# Shaping a helical minibinder against a DUF7079 protein

Our starting design was a three-helix minibinder of 82 residues, sitting with its first and third helices against a DUF7079 domain-containing protein from Qipengyuania gaetbuli. Every structure and outcome here was predicted by a model, and none was tested experimentally.

The target: MAEGARGLSDPRRSGQIEPRRLTAWTALANLFLDTEHTEEIRHCLARDLRETGYSLAELEAILRNEIAPVFGGNLLSMAGEWALWGEDEIEPIMRRDFLGRSRLTFGQWLKGRLAYPLAATEWNRIAGIIAHDEPSRN

The starting binder: SLEEELEYIYATAAEIIGVPGGEEAERRWERLVAEAEAEGDERLLRLLHRQERRRKGIEARIPEIMEALAEAIEEVKERHRQ

A model of the two together, with the target as the first chain:
């Protein structure tokens, strides 16, 4: 019943990618690079994520349910070098591997479940930065 | 089938956790690093260090990965009890 993403739209239904969703996907996908993020990069990612307007709960849901299943294999392989991914690289992958299916494959589901803990350390650091920089709006 | 899904889970877990360490595997890694250093092979050094970072990151999160694995196994078993 934990519902951090209850109002979050499902891009598979609309077939269109909101610009802010692509921004969130791109920033979150970079947590699955096989590289050490500098503090400067963490702040850049946090800024990008804050600007999407999604709550931290929504961002975590996107990470767990949309990005980890597609990109979790990158942390589990030698791919994903040292360069940050951009939106022009992420969009085709998400169209093919997430939007192109009505549901996750078994492999995506499994890899997302097993890889999330590997991204969680960086996610917690970035989420902390977002929380400190975001004024209370409620 | 249940058996096929469980075999896939176990194979995936083995891939994630990697080849078990041990003194021989560590000695092989050290030799590759030393060889790459001696040859000035900067690209190979970066790959070797990246692999070591990944291995240590996985090792640090093994309890959480094993918990996720156990949950996945039980969820698959529950689906097949019907």
């Amino acid at each position: 019943m934990a519902e951090g993403a209850r109002g979050l739209s499902d891009p598979r239904r609309s077939g269109q990618i909101e610009p802010r969703r692509l921004t969130a996907w791109t920033a979150l996908a970079n947590l699955f690079l096989d590289t050490e993020h500098t503090e400067e990069i963490r702040h850049c990612l946090a800024r990008d994520l804050r600007e999407t307007g999604y709550s931290l709960a929504e961002l975590e849901a996107i990470l767990r349910n949309e990005i980890a299943p597609v990109f979790g294999g990158n942390l589990l392989s030698m791919a994903g070098e040292w360069a940050l991914w951009g939106e022009d690289e992420i969009e085709p992958i998400m169209r093919r591997d997430f939007l192109g299916r009505s549901r996750l494959t078994f492999g995506q589901w499994l890899k997302g479940r097993l890889a999330y803990p590997l991204a969680a350390t960086e996610w917690n650091r970035i989420a902390g930065i977002i929380a400190h920089d975001e004024p209370s709006r409620n | 089938s249940l058996e096929e899904e469980l075999e896939y889970i176990y194979a995936t877990a083995a891939e994630i956790i990697g080849v078990p360490g041990g003194e021989e595997a560590e000695r092989r890694w050290e030799r590759l690093v030393a060889e790459a250093e001696a040859e000035g092979d900067e690209r190979l050094l970066r790959l070797l260090h990246r692999q070591e970072r990944r291995r240590k990151g996985i090792e640090a999160r093994i309890p959480e990965i094993m918990e996720a694995l156990a949950e996945a196994i039980e969820e698959v078993k529950e689906r097949h009890r019907q």

I will always mark target residues as such; all others are the binder's. Along helix 1, Y8, I9, T12 and I16 covered a greasy stretch formed by target F106, L110 and L114. Helix 3 ran alongside, from R54, which paired with target D34, past target P117 and L118, to E71 and E75, which paired with target R113.

Each step made substitutions in the best design so far, which I will call the parent.

## 1. E26Q

With E26Q, the binder was expected to bind about as tightly as before. Position 26 lay on helix 2, where neither glutamate nor glutamine kept hold of the target, so the charge probably mattered little. The parent stayed.

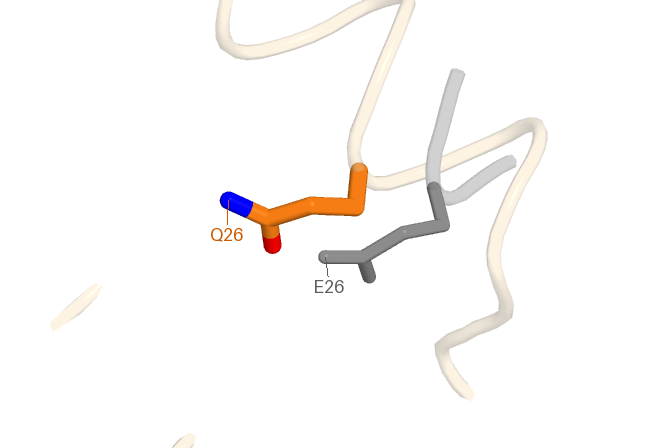
E26Q, with no target residue near enough to draw; close-ups show old side chains in gray, new ones in orange and target residues in blue. In every panel, a dashed line is a polar contact in that particular model; the text follows the consensus of the predictions, so the two can differ.

## 2. E15L and R54E

A quick look at E15L with R54E: the pair seemed to hurt predicted binding badly, and was dropped. E15, on helix 1, had made no lasting contact, whereas R54 had formed a salt bridge with target D34 and hydrogen bonds to the backbone of target N74, L75 and S77. The variant could not be placed reliably. Repulsion between glutamate and aspartate is my suspect, though R54E was not tried alone.

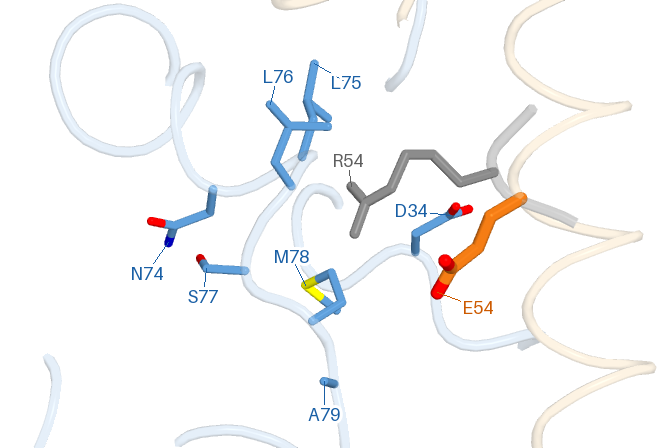
R54E beside target D34 and the stretch from N74 to A79.

## 3. R53F and G57R

Next came R53F with G57R, both on helix 3: a predicted improvement on the parent. R53 had only grazed target D34, T35 and E36, and phenylalanine lay against that loop. G57 had just brushed target L118. Arginine leaned on it, formed a salt bridge with target D34 and hydrogen-bonded to the backbone of target L31, L33 and L118. A long, positive side chain rich in hydrogen-bond donors suits such a cluster of oxygens. Both substitutions went forward.

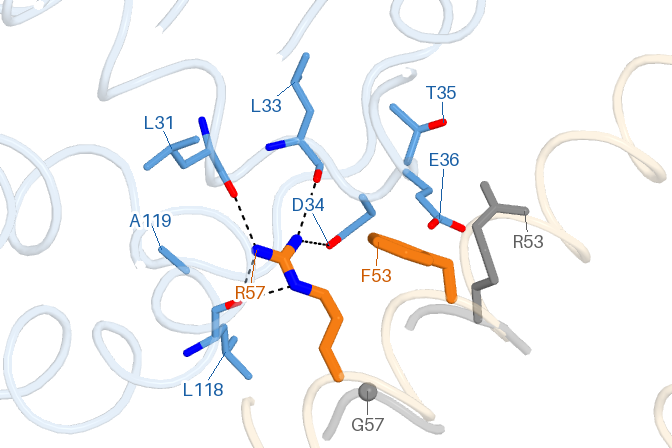
G57R and R53F with target L31, L33, D34, T35, E36 and L118.

## 4. E5Q, R43Y and L69F

According to the prediction, the variant with E5Q, R43Y and L69F bound worse than the parent. On helix 1, glutamine touched target F106 as E5 had. On helix 3, tyrosine gave up R43's contact with target M78, and phenylalanine only skimmed target L114, where L69 had rested. Despite new contacts elsewhere, R57 lost its salt bridge to target D34. Any of these losses might have contributed, and the parent remained.

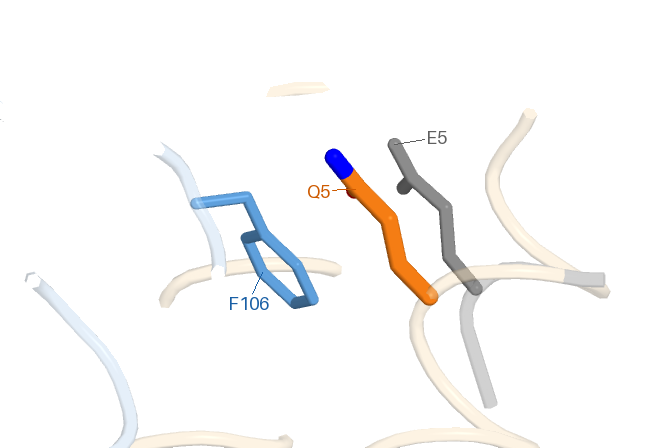
E5Q next to target F106.

## 5. A13D, I16Y and F53K

Between the parent and the variant with A13D, I16Y and F53K, the better predicted binder was the parent, by far. A13 had lain at the edge of target L114, a greasy neighbor for a charge, and aspartate made no stable contact. Position 16 traded target L114 for target L76, S77 and K111, while lysine let go of the loop F53 had covered. The binder shifted, and R57 lost its bonds to target L31 and L33. I cannot single out one culprit; all three were discarded.

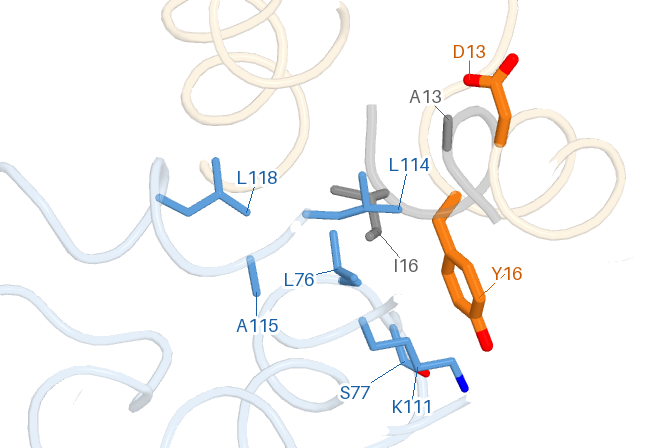
I16Y and A13D with target L76, S77, K111 and L114.

## 6. F53Y

After F53Y, predicted affinity roughly held. Tyrosine covered target D34, T35 and E36 just as phenylalanine had, so its hydroxyl apparently added little. F53 stayed.

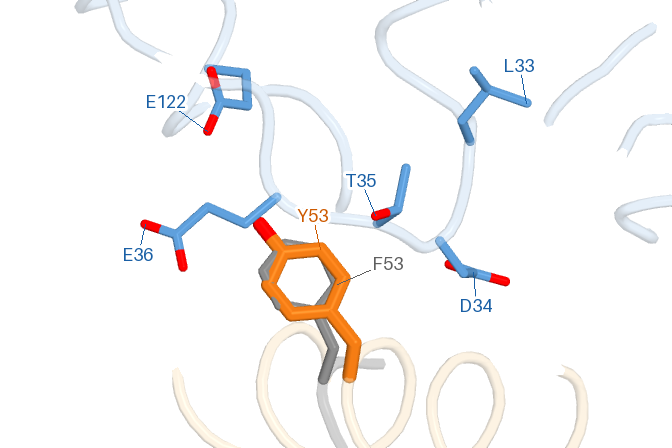
F53Y beside the target loop from L33 to E36.

## 7. A72I

With A72I, the binder was expected to bind more tightly. Alanine, late in helix 3, had reached only target W109; isoleucine also reached target L110, R113 and L114. The larger hydrophobic side chain probably filled spare room against the target helix, outweighing E75's lost contact with target W109. Here a lone substitution earned the credit, and it joined the parent.

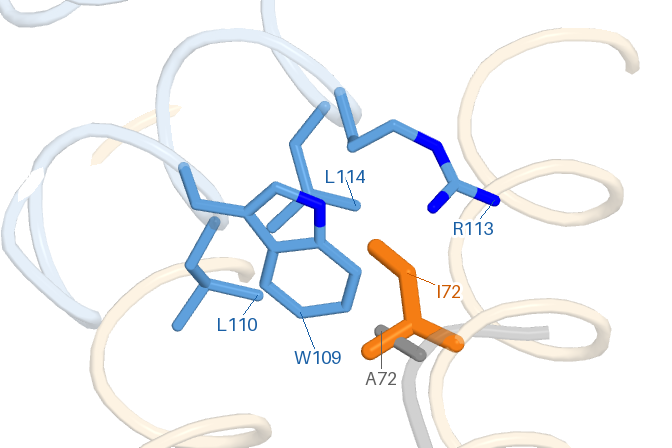
A72I with target W109, L110, R113 and L114.

## 8. R50E

Briefly, R50E seemed neutral for predicted binding. Both arginine and glutamate rested against target D34 from helix 3, neither forming a salt bridge with it. Notice that merely lying near an acid did not make a positive charge necessary. The parent kept R50.

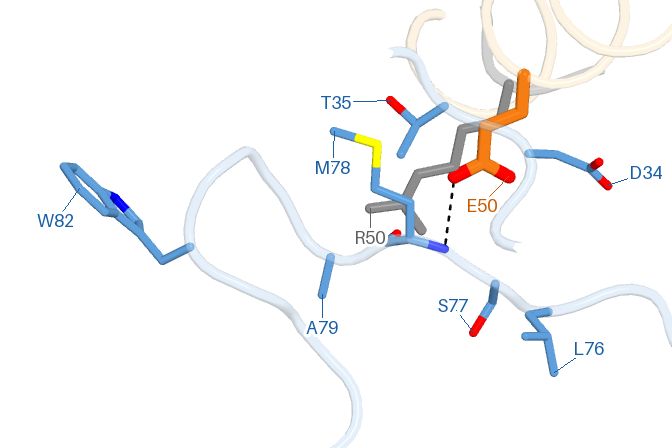
R50E with target D34, T35, M78 and W82.

## 9. Y8L, T12Q and E75G

Then came Y8L, T12Q and E75G: a predicted regression from the parent. Y8 had spanned target F106, G107 and L110, but the smaller leucine reached only the first. Position 12 kept target L110 and lost target K111, while glycine removed E75's salt bridge to target R113. R57 also lost backbone hydrogen bonds. Thinner coverage of the target helix was a plausible cause, and the set was left behind.

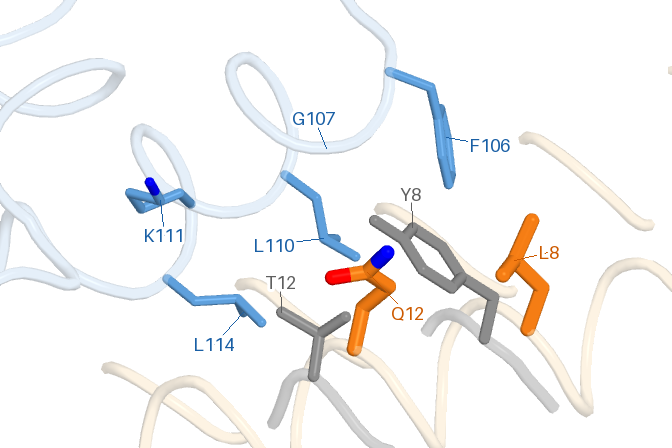
Y8L and T12Q with target F106, G107, L110 and K111.

## 10. A13I, F53L and R54E

The prediction had the variant with A13I, F53L and R54E binding far worse than the parent, which stayed. Beforehand, A13 had grazed target L114, F53 had covered the target's D34 loop, and R54 had paired with that aspartate. Afterwards there was no trustworthy arrangement to inspect. Both variants carrying R54E had now ended this way, strengthening the case for repulsion without proving it.

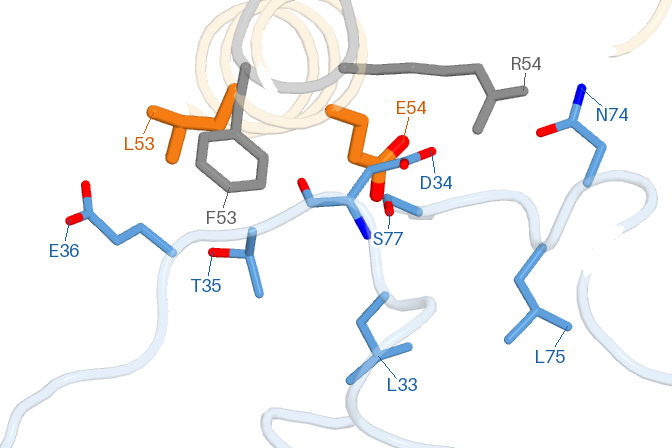
R54E and F53L, overlaid on the parent's pose, with target D34, T35, E36 and L75.

## 11. A13V and F53P

Of the parent and the variant with A13V and F53P, the parent was much the better modelled binder, and was retained. Valine settled more fully against target L114 than alanine had, but proline abandoned the target's D34 loop, and R50, R57 and L69 all lost contacts. Proline lacks the backbone hydrogen a helix relies on, so it may have distorted helix 3.

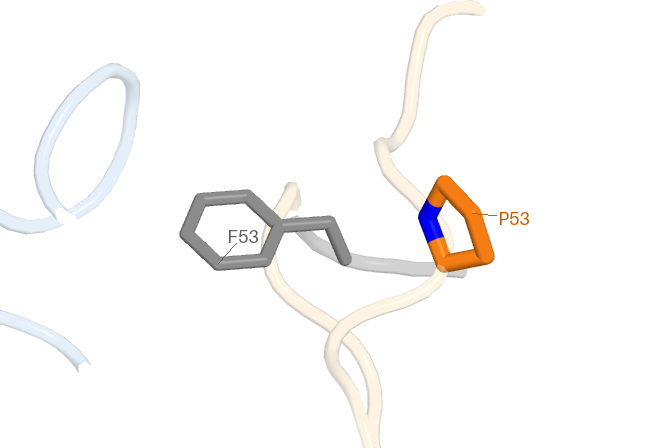
F53P, with the parent overlaid on the variant's pose and no target residue near enough to draw.

## 12. F53R

Following F53R, computed affinity was about unchanged. Arginine replaced the ring's contacts with a hydrogen bond to the backbone of target D34, while R57 lost its bond to target F32. Since this restored the original residue at no clear cost, G57R probably supplied most of the gain in step 3. The parent kept F53.

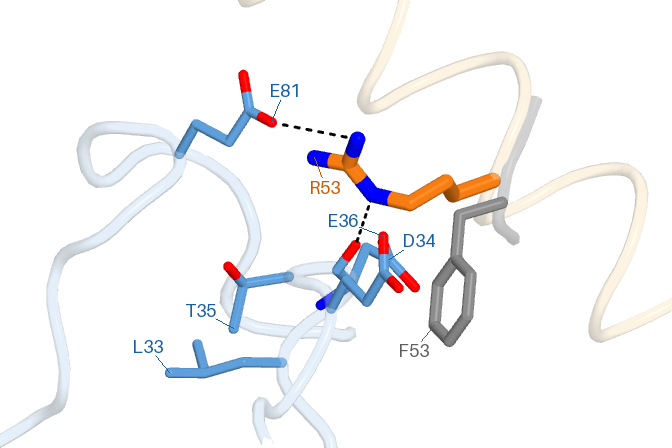
F53R with target L33, D34, T35, E36 and E81.

## 13. E5L, R61T and E64D

With E5L, R61T and E64D, tighter binding was expected. E5 had no persistent contact in this parent, whereas leucine met target F106, a natural hydrophobic partner. On helix 3, threonine gave up R61's hydrogen bond to target T121, kept target P117 and added target L118. Position 64 stayed against target P117. Elsewhere, T12 gained target L114, and I65 replaced I58 against target L118. Better nonpolar packing may explain the gain, but the credit belonged to the group, which went forward together.

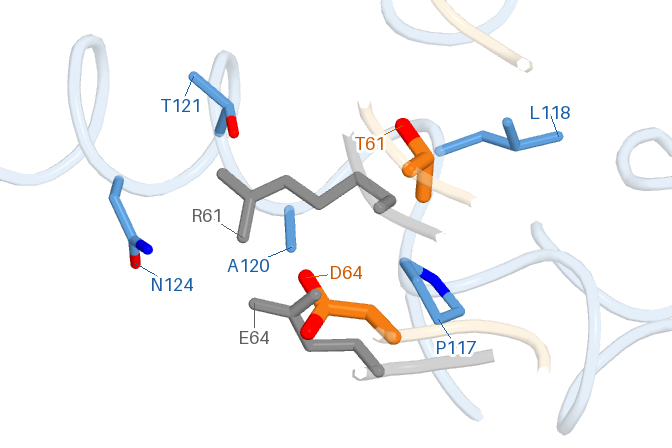
R61T and E64D with target P117, L118 and T121.

## 14. E15P, R54K and A68G

A quick pass over E15P, R54K and A68G: they seemed to hurt predicted binding severely. Lysine still touched target D34 but lacked R54's salt bridge. Glycine lost A68's faint contact with target R113 and L114, position 15 remained out of contact, and T12, R57 and T61 each lost interactions. Proline and glycine both tend to destabilize helices, so I cannot blame lysine alone. None was kept.

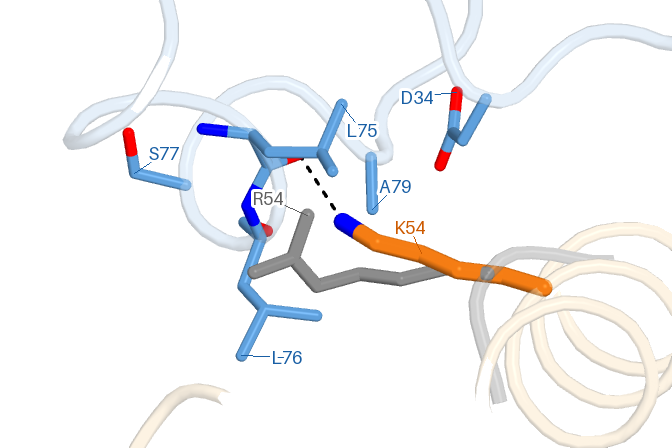
R54K with target D34, L75, L76 and S77.

## 15. L47E

Next was L47E: no real predicted change from the parent. Although on helix 3, neither side chain engaged the target consistently, which probably explained the tolerance. L47 stayed.

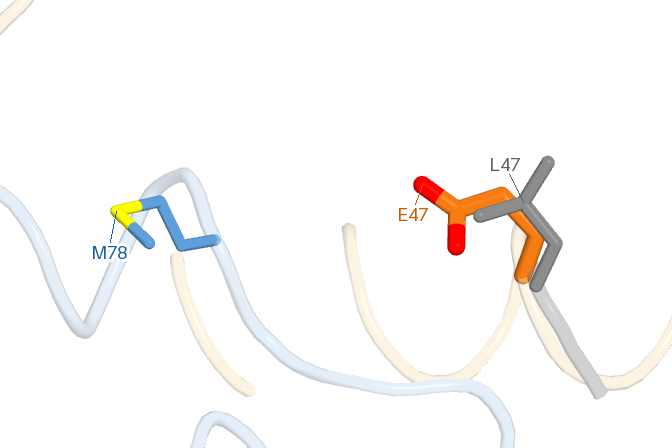
L47E near target M78.

## 16. L32D, I58T and I72V

By the prediction, the variant with L32D, I58T and I72V bound much like the parent. Position 32, on helix 2, stayed off the interface, and position 58 still only brushed target L118. Valine kept target W109 and R113 but lost target L110 and L114. R57 shed backbone bonds, while V76 gained target F106. The contacts did not readily explain so even a result. The parent stood.

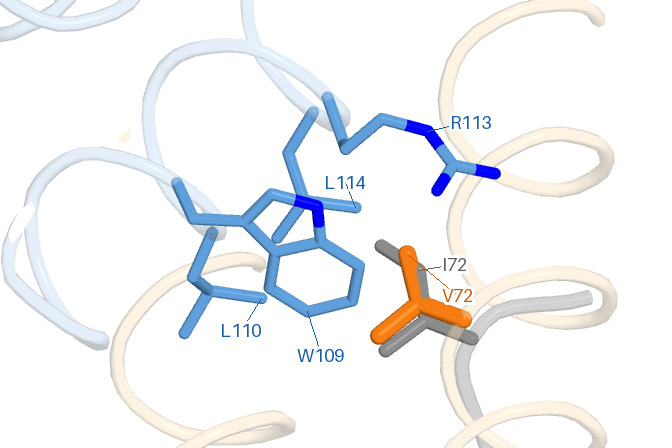
I72V with target W109, L110, R113 and L114.

## 17. W29H, L69Y and I72V

Between the parent and the variant with W29H, L69Y and I72V, neither was clearly the better predicted binder. Position 29, on helix 2, had no regular contact either way. Tyrosine loosened L69's hold on target L114, and valine lost that residue while keeping target W109, L110 and R113. V76 again picked up target F106, perhaps compensating. Nothing was carried forward.

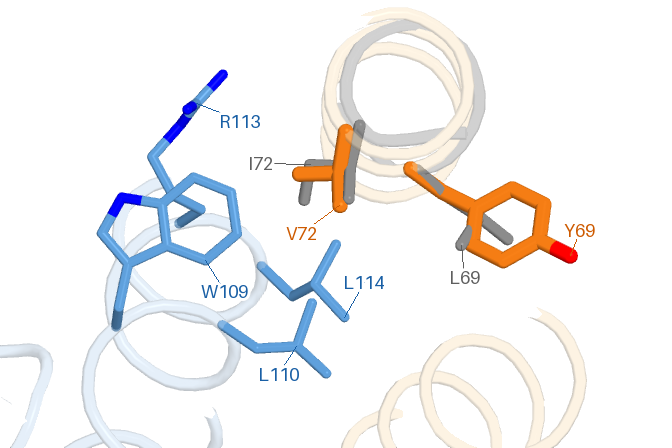
I72V and L69Y with target W109, L110, R113 and L114.

## 18. E15R, R46P and R57Y

As a result of E15R, R46P and R57Y, predicted affinity fell sharply. Position 15 still had no firm partner. Proline, in helix 3, removed R46's salt bridge to target E81 and its contact with target W82. Tyrosine touched and hydrogen-bonded to target L118, but lost R57's salt bridge to target D34 and bonds to the backbone of target L31, F32 and L33. The binder shifted, plausibly through both lost polar contacts and helix strain, and the parent was kept.

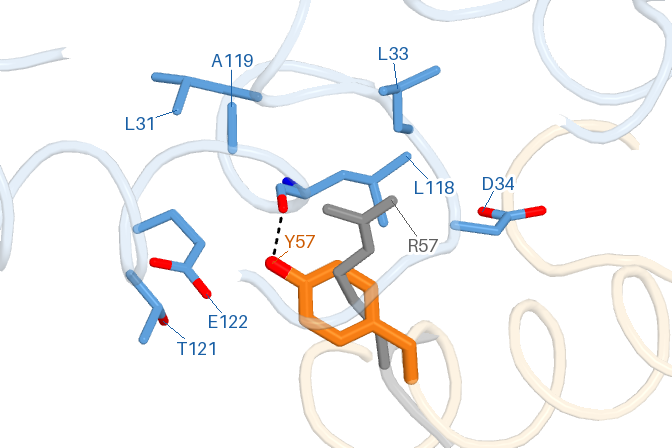
R57Y with target L31, L33, D34 and L118.

## What this target wants

The best design carried E5L, R53F, G57R, R61T, E64D and A72I. It was predicted to bind far better than the start, with a confidently modelled interface.

Its sequence: SLEELLEYIYATAAEIIGVPGGEEAERRWERLVAEAEAEGDERLLRLLHRQEFRRKRIEATIPDIMEALAEIIEEVKERHRQ

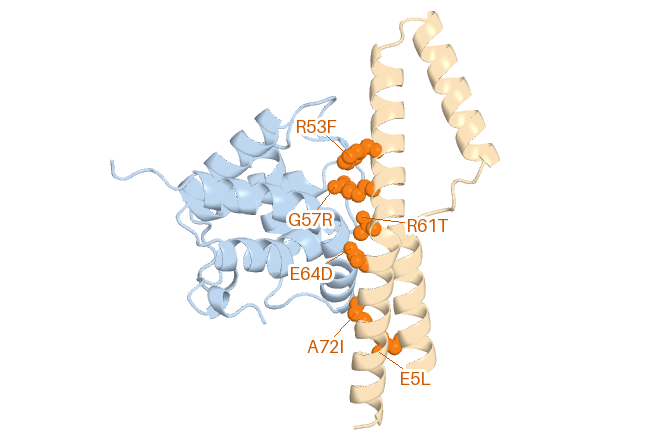
The final complex, with the target pale blue, the binder pale orange and side chains that differ from the start as orange spheres.

So what should you take away? First, the predictions favored hydrophobic cover for the target's helical surface from F106 to L118. L5, Y8, I9, T12 and I16 supplied it from helix 1, and T61, I65, L69 and I72 from helix 3, with E71 and E75 pairing with target R113. Position 72 gave the cleanest lesson: isoleucine beat alanine, and valine was tolerated alongside other substitutions.

Second, they favored arginines at 54 and 57, both pairing with target D34, with R57 also gripping the neighboring backbone, although that evidence came from combined substitutions. Position 53 accepted phenylalanine, tyrosine or arginine, and positions 26, 47 and 50 tolerated changes in charge.

Finally, they disfavored combinations that put an acid at 54 or 13, trimmed Y8 and E75, or placed proline in an interface helix. The design they preferred kept its helices intact, with nonpolar side chains on the target's greasy face and arginines at its acidic loop.